Scientist: The target is a DUF5678 domain-containing protein from the Microgenomates group: MKAIDMTRIYRDYKGKWVALKSPTDMTVVASAKTLQEALFKAQKKGIKMPLMVDIPKEMLPIVGLGKISS

The starting antibody Fv, numbered sequentially along each chain, is: VH: QVQLVQSGAEVKETGESLNISCKVSGNTSTNYFISWVRQMPGNGLEWMGRIYLGDSITNYRPSFQGHVTISADKSTSTAYLQWRSLKASDTAMYYCARSQPIYDPDGPPSSSFAIWGQGTMVTVSS VL: EIVMTQSPLTLPVTPGAPASISCRSSQSLLDFDGDNDLDWYLQKPGQSPQLLIYLASNRFSGVPDRFSGSGSGTDFTLKISRVEAEDVGVYYCMQDTFYSDFGQGTRLEIK

Here is the predicted structure of the unmutated complex.
């Protein structure tokens, strides 16, 4: 259910950094506006090396997804 | 039992450098934070910043960023607070305090300062 | 930064009487787990601070049960059911969501 978990994270944490428990456990253990804050919040809960993900505020329009120069 | 033992009192002049220390005894884990807390004469407590011994990452209160350096030596379990150039306004009592992650059976959540050093008085004359 | 405001700043109390100290934060201290990142500390005269209450309401090991903490979000209270002479000192609330911001302190005095 990895894809479903990432979909919920991108929906629910827009514009935030998210700390995930591990690369294989997508449990969100902390979130914050900055990397440093989210990392601290995860580590104070005992997750020494969380997976840090920056969640975009908005998905960019796909219209320009093709290579402009090629 | 875990204890924090700080270096002795310092009498310095404006412009001198200083390094004060906080040694953690009775513990071999690196899964903890050391914070530095300033208390100016007759005033309350002021958090300056912290270091996580797990990865050596520091966080500073913005007003102290660039004025002090927080560091640690994992091999001696010792944290440091350093000034390159002291000001008269640095005259204060300085405490180190330890916190540890929520899942450690020996203490409260990592953000809580369960263990404090005895303090290091720093006096800076102009 | 979160501004922590304590009241009163000085609290004279008759021995054996109850005491109550208020702490208000400029922002909510609830984390996403529902914990309030709020501690209470006591600094007795000439001593280092000591932890009394963590996560708003949990007594630290060895703290007498006459101390209790309550509150949530932005409003927190430390209560002492029966003040003793050894309780004299300055009480600080502290938030620890990222920076560790202390209140200005409440001096408890025996009158």
């Amino acid at each position: 259910m990895k894809a479903i978990d990432m979909t919920r994270i991108y929906r629910d944490y827009k514009g935030k950094w998210v700390a995930l428990k591990s690369p294989t456990d997508m449990t969100v253990v902390a979130s914050a506006k900055t990397l440093q804050e989210a990392l601290f919040k995860a580590q104070k809960k005992g997750i020494k090396m969380p997976l840090m993900v920056d969640i975009p505020k908005e998905m960019l329009p796909i219209v320009g997804l093709g290579k402009i120069s090629s | 039992q875990v204890q924090l033992v700080q270096s002795g009192a310092e009498v310095k002049e404006t412009g001198e450098s200083l390094n004060i220390s906080c040694k953690v005894s009775g513990n071999t884990s690196t899964n903890y934070f050391i914070s530095w807390v300033r208390q100016m004469p007759g005033n309350g407590l002021e958090w300056m910043g912290r270091i996580y011994l797990g990865d050596s990452i520091t966080n500073y209160r913005p007003s102290f960023q660039g004025h002090v350096t927080i560091s640690a030596d994992k091999s001696t379990s010792t944290a440091y607070l350093q000034w390159r150039s002291l000001k008269a306004s640095d005259t204060a009592m300085y405490y180190c305090a330890r916190s540890q992650p929520i899942y450690d059976p020996d203490g409260p959540p990592s953000s809580s300062f369960a263990i404090w050093g005895q303090g290091t008085m720093v006096t800076v004359s102009s | 930064e979160i501004v922590m405001t304590q009241s009163p700043l000085t609290l004279p109390v008759t021995p054996g009487a109850p005491a109550s100290i208020s702490c208000r934060s400029s922002q909510s201290l609830l984390d996403f787990d529902g914990d309030n990142d709020l501690d209470w500390y006591l600094q007795k005269p000439g001593q280092s601070p000591q932890l009394l209450i963590y996560l708003a309401s949990n007594r630290f090991s060895g703290v007498p049960d006459r101390f209790s903490g309550s509150g949530s979000g932005t409003d927190f209270t430390l209560k002492i059911s029966r003040v003793e002479a050894e309780d004299v000192g300055v009480y600080y609330c502290m938030q620890d969501t990222f920076y560790s911001d202390f209140g200005q302190g409440t001096r408890l005095e025996i009158k």

All structures and binding outcomes here are computed, not measured.

The heavy R50H plus light F32L/D33E mutant is predicted to bind about as well as its parent, the starting design. True or false?

Colleague: False; it is predicted to bind far worse. In the parent, heavy R50 lies against target F40, light F32 covers target V28, V29 and A30, and light D33 forms a salt bridge with target K45. The mutant has no reliable pose, so the cause is unclear.

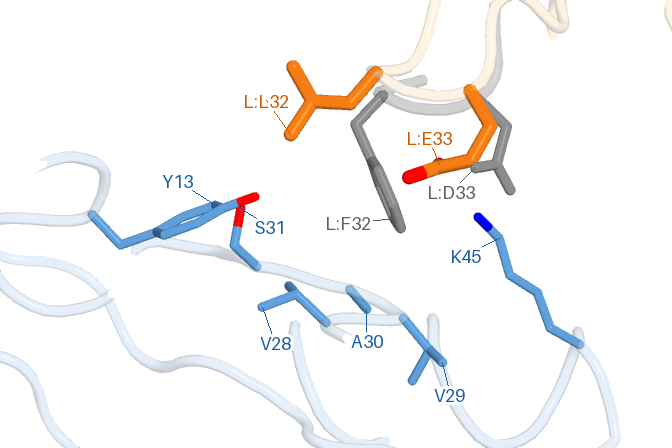
Light F32L/D33E overlaid on the parent's pose near target V28, V29 and K45, with old side chains gray, new ones orange and target residues blue. Throughout, dashed lines are the polar contacts of just the one model drawn; the description keeps to bonds found in a majority of the models.

Scientist: Would heavy F33Y/Y52N with light D31N be expected to raise or lower binding?

Colleague: Lower it, by prediction. The parent's heavy F33 meets target F40, Q43 and K44, heavy Y52 meets Q43, and light D31 has no stable contact. Adding a hydroxyl or removing a ring could disturb that packing, but the mutant's placement is uncertain.

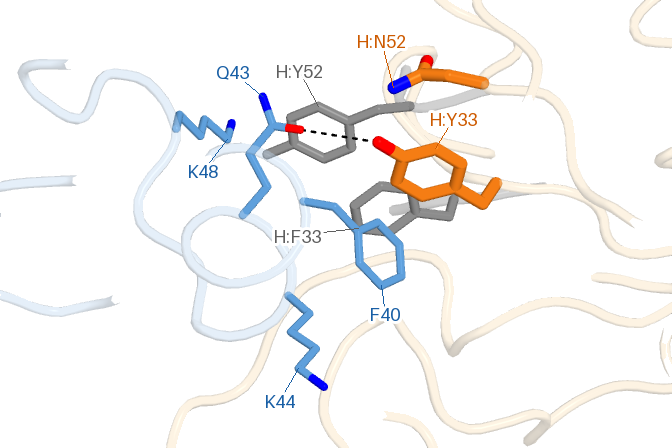
Heavy F33Y/Y52N beside target F40, Q43 and K44.

Scientist: Heavy R50K with light F98Y: good idea or bad?

Colleague: Bad; predicted binding drops sharply. Both original residues touch target F40, and light F98 also reaches Q36 and E37 on that helix. Charge and aromaticity are preserved, so exact shape or polarity may matter, though there is no dependable pose to check.

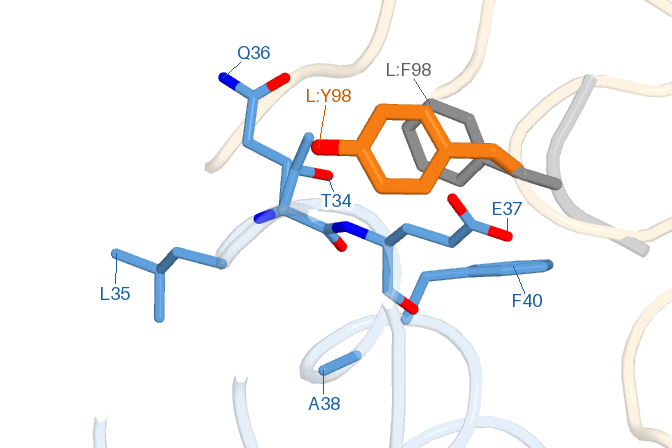
Light F98Y overlaid on the parent's pose near target Q36, E37 and F40.

Scientist: Heavy N59S leaves predicted binding about the same. True or false?

Colleague: False; modelled binding is weaker. This CDR-H2 asparagine only grazes target Q36 and F40, and the serine mutant cannot be placed confidently. Such slight contacts don't explain the loss.

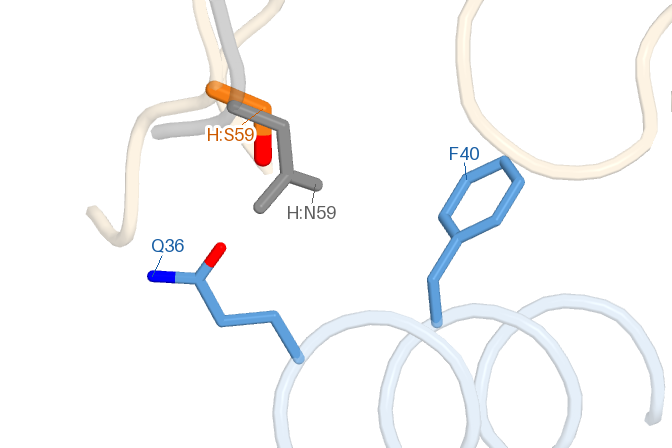
Heavy N59S beside target Q36 and F40.

Scientist: Is heavy S111Y with light D31G/D96V expected to raise or lower binding?

Colleague: It is predicted to lower it greatly. In the parent, heavy S111 brushes target F40 and K44, light D96's backbone hydrogen-bonds to K44, and light D31 has no steady partner. Tyrosine might crowd the helix, and removing acids might weaken attraction to its lysines, but the new geometry is unresolved.

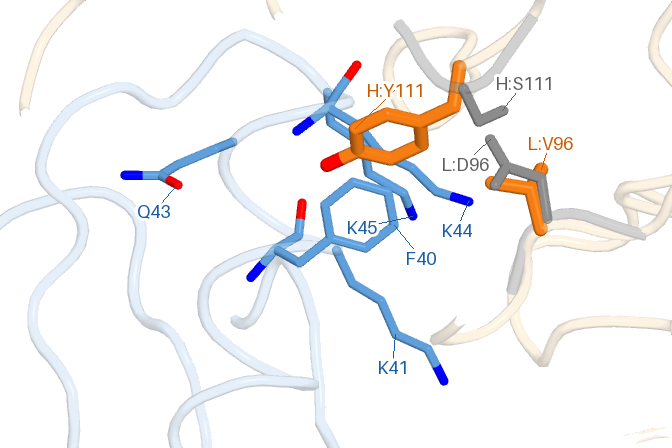
Heavy S111Y and light D96V overlaid on the parent's pose near target F40 and K44.

Scientist: Is heavy G54Y a good idea or a bad one?

Colleague: Good; predicted affinity rises, and this becomes the parent. The CDR-H2 glycine has no lasting contact, whereas tyrosine rests against target K48 and M49. Their long side chains offer nonpolar surface to a ring, which plausibly helps. Light D31 also gains a salt bridge with target K45.

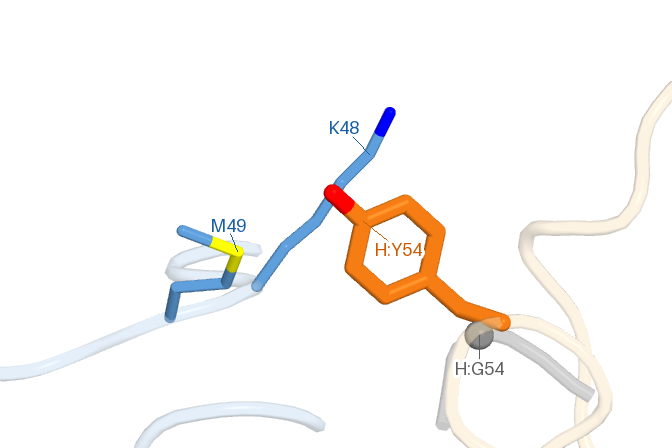
Heavy G54Y beside target K48 and M49.

Scientist: Heavy N31D/Y52F and this parent are expected to bind about equally. True or false?

Colleague: False; the mutant is predicted to bind better, and both edits carry forward. Heavy 31 still touches target K48, whose charge may favor aspartate. Heavy F52 keeps target Q43 and adds K48, so the hydroxyl seems dispensable. Heavy Y103 and S110 gain hydrogen bonds to the backbones of target K45 and K44, respectively, and heavy S111 settles against F40. Meanwhile target K44 loses its packing with heavy F33 and its backbone bond with heavy I102. Neither edit can take sole credit.

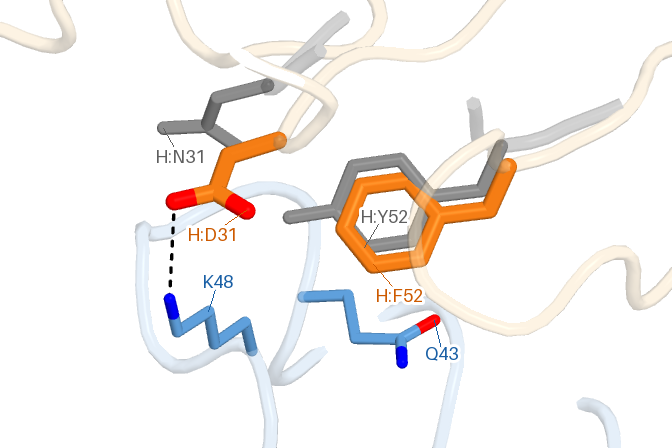
Heavy N31D/Y52F beside target Q43 and K48.

Scientist: Would heavy G107P/F113L with light F32I be expected to strengthen or weaken binding?

Colleague: Strengthen it, according to the prediction, making this the parent. Neither heavy position contacts the target steadily, before or after, and light I32 keeps target V28 but gives up V29. Heavy F33 regains target K44 and heavy P109 meets K45, while heavy F52 leaves K48 and heavy Y103 leaves K45. Proline may stiffen CDR-H3 usefully, but the edits' effects can't be separated.

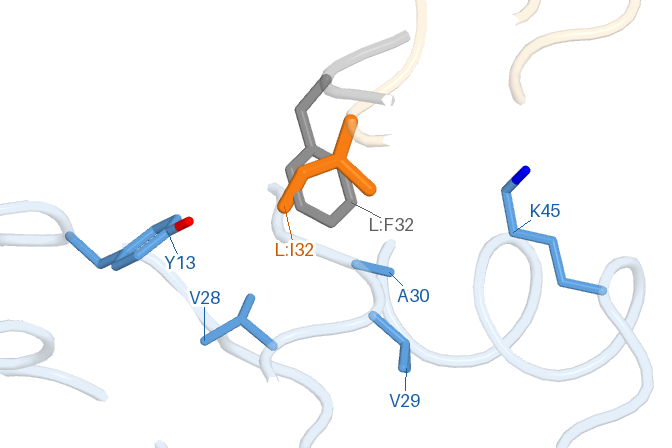
Light F32I near target V28, V29 and A30.

Scientist: Heavy F33L/I102Y: good or bad for predicted binding?

Colleague: Bad; computed binding falls steeply. Heavy F33 presses against target F40 and K44, but leucine only skims F40. Heavy Y102 loses isoleucine's faint contacts with target Q43, K44 and G46, and a salt bridge from light D35 to target K45 disappears. Losing the broad ring against the helix is a plausible cause.

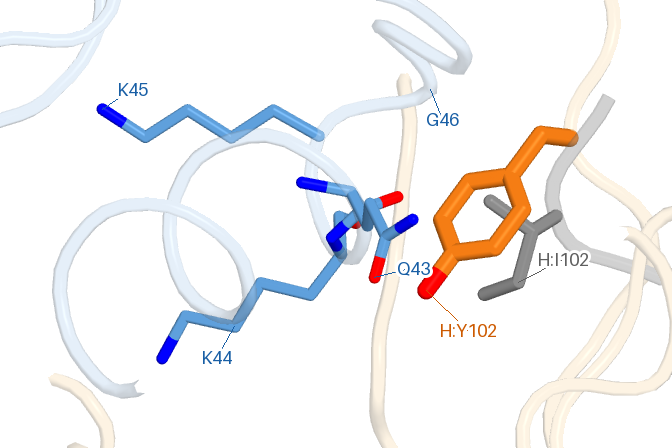
Heavy I102Y near target Q43, K44 and G46.

Scientist: Heavy R50T with light T97D is expected to match the parent. True or false?

Colleague: False; predicted binding is much weaker. Heavy T50 still touches target F40. Light 97 goes from glancing contacts to a salt bridge with target K41 and a backbone hydrogen bond to K44, and light D96 gains a bridge to K44. However, target K45 loses heavy P109 and light D35, and F40 loses heavy S111 while gaining heavy N59. New salt bridges apparently need not make up for a rearranged interface.

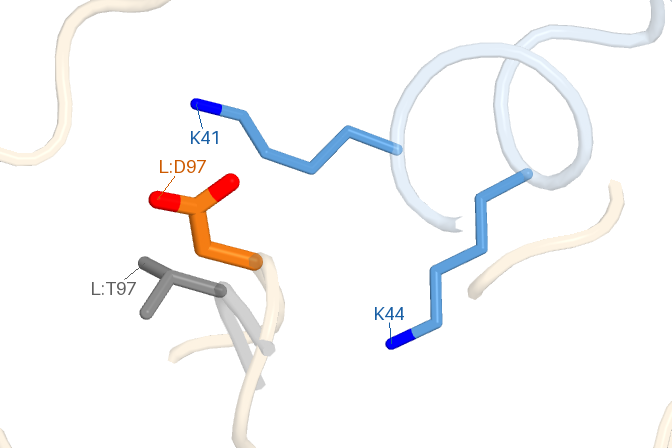
Light T97D beside target K41 and K44.

Scientist: Is light D96T alone predicted to raise or lower binding?

Colleague: It is expected to lower it substantially. This CDR-L3 aspartate bonds to target K44 through its backbone, which threonine also has, yet no convincing pose emerges. That suggests the side chain matters, perhaps through its charge near the lysine or by shaping the loop.

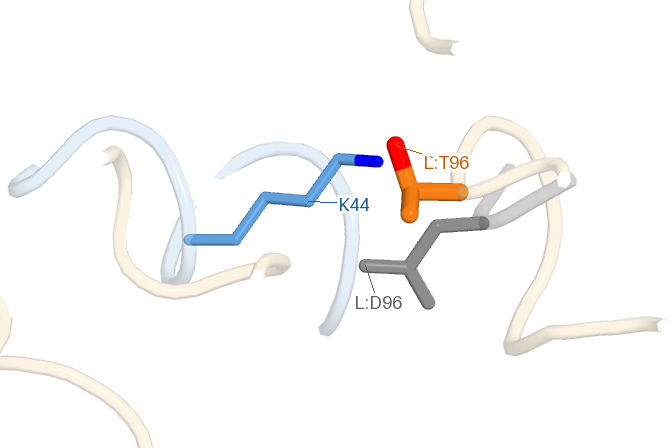
Light D96T overlaid on the parent's pose near target K44.

Scientist: How about heavy D55N/I102D/Y103Q, good idea or bad?

Colleague: Bad; modelled binding drops a long way. Heavy 55 trades its hydrogen bond to target Q43 for a faint touch, heavy 102 loses its marginal contacts, and heavy 103 leaves target G46 and K48. Heavy S110 gains bonds to the target backbone, but heavy F33 loses K44, and heavy P109 and light D35 lose K45. The cost may be spread across these losses.

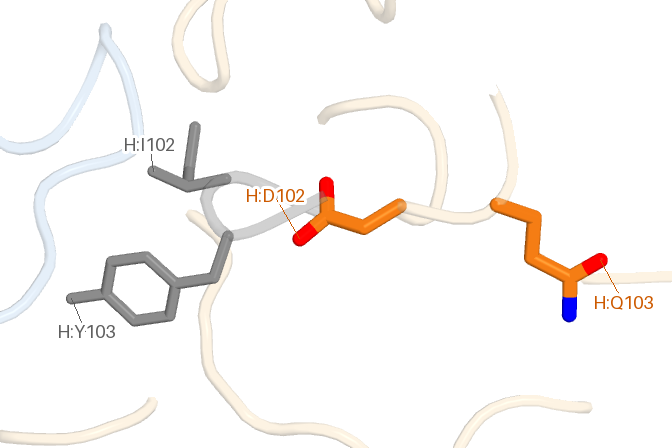
Heavy I102D/Y103Q with the parent overlaid on the mutant's pose and no target residue near enough to draw.

Scientist: Heavy I102L/Y103G with light D96M is expected to bind about like the parent. True or false?

Colleague: False; it is predicted to be far weaker, with no trustworthy pose. Heavy I102 has little contact to lose, but glycine removes the ring lying on target G46 and K48. Methionine also replaces the aspartate by target K44, which might be enough, judging from light D96T.

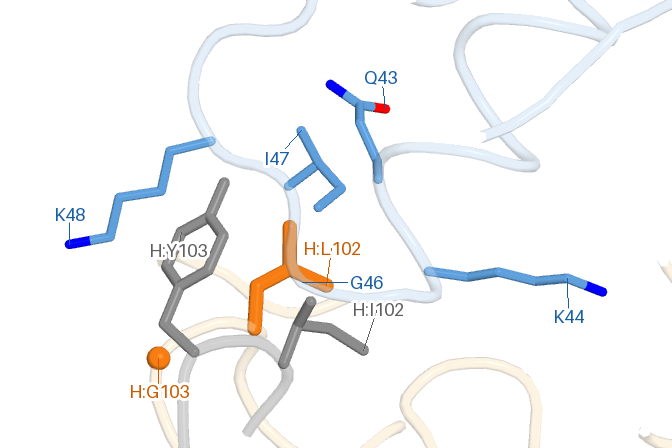
Heavy I102L/Y103G overlaid on the parent's pose near target K44, G46 and K48.

Scientist: Would heavy F33I/S111N move predicted binding up or down?

Colleague: Far down, most likely. Both parent residues sit against target F40 and K44. Swapping a flat ring for a branched chain while enlarging the serine could spoil that fit, although the mutant's pose is uncertain.

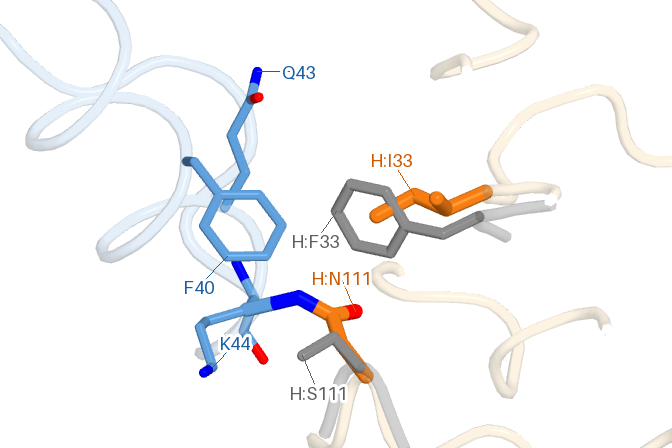
Heavy F33I/S111N beside target F40, Q43 and K44.

Scientist: Heavy Y103K: good idea or bad?

Colleague: Neither, really. Predicted binding holds steady, and the parent stays. Tyrosine lies against target G46 and K48, while lysine merely brushes K48, so that packing seems to contribute little.

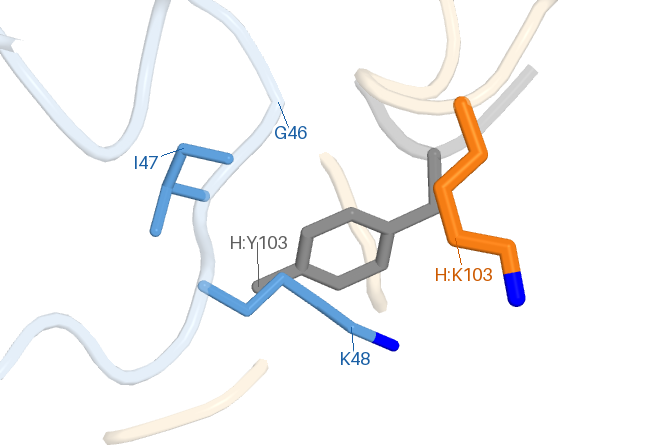
Heavy Y103K near target G46, I47 and K48.

Scientist: Heavy Y103W/S111Q and the parent are predicted to bind about equally. True or false?

Colleague: False; computed binding is far poorer, and the mutant can't be placed reliably. Tryptophan may be too bulky by target G46 and K48, or glutamine too large against F40 and K44. Every mutant enlarging heavy S111 fares badly, but each carries other edits.

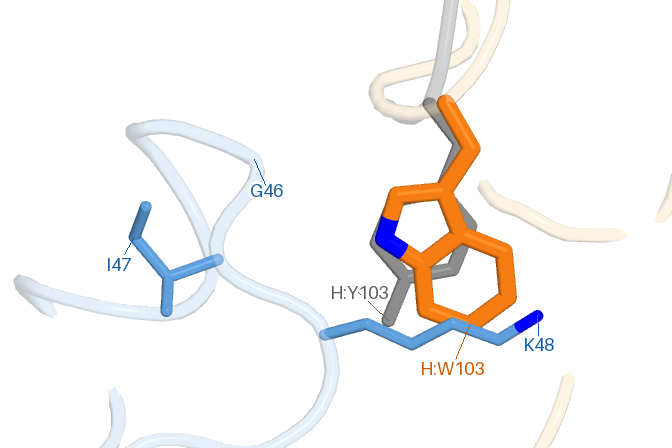
Heavy Y103W near target G46, I47 and K48.

Scientist: Which design comes out best overall?

Colleague: The one with heavy N31D/Y52F/G54Y/G107P/F113L and light F32I. It is predicted to bind far better than the start, with moderate confidence in its interface.

Its sequence is: VH: QVQLVQSGAEVKETGESLNISCKVSGNTSTDYFISWVRQMPGNGLEWMGRIFLYDSITNYRPSFQGHVTISADKSTSTAYLQWRSLKASDTAMYYCARSQPIYDPDPPPSSSLAIWGQGTMVTVSS VL: EIVMTQSPLTLPVTPGAPASISCRSSQSLLDIDGDNDLDWYLQKPGQSPQLLIYLASNRFSGVPDRFSGSGSGTDFTLKISRVEAEDVGVYYCMQDTFYSDFGQGTRLEIK

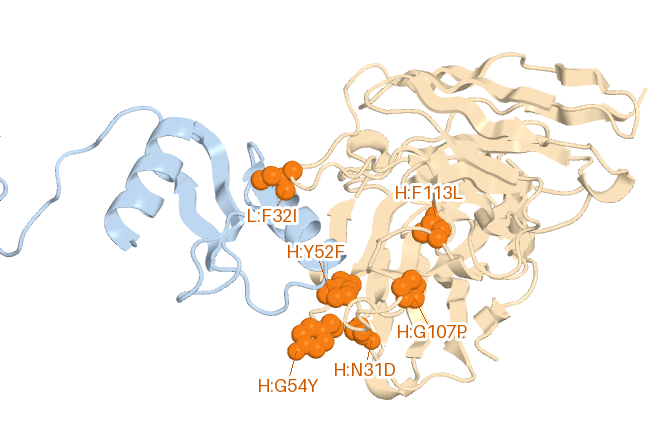
The final complex, with the target pale blue, the binder pale orange and side chains that differ from the start as orange spheres.

Scientist: What does this target want from a binder?

Colleague: The predictions favor close packing around target F40 and acids around K44 and K45. F40 is met by aromatic heavy F33 and light F98, long heavy R50 and small heavy S111. Target Q43 takes a ring from heavy F52 and a hydrogen bond from heavy D55. Light D31, D33 and D35 pair with target K45, while light D37 and the backbone of light D96 hold K44.

Around that core, they favor tyrosine over glycine at heavy 54 and tolerate lysine at heavy 103, with nonpolar light I32 and heavy P109 covering target V28 and K45, respectively. They disfavor light D96T and heavy N59S individually. Replacing heavy F33 or R50, or enlarging heavy S111, also looks best avoided, though that evidence comes only from combined edits.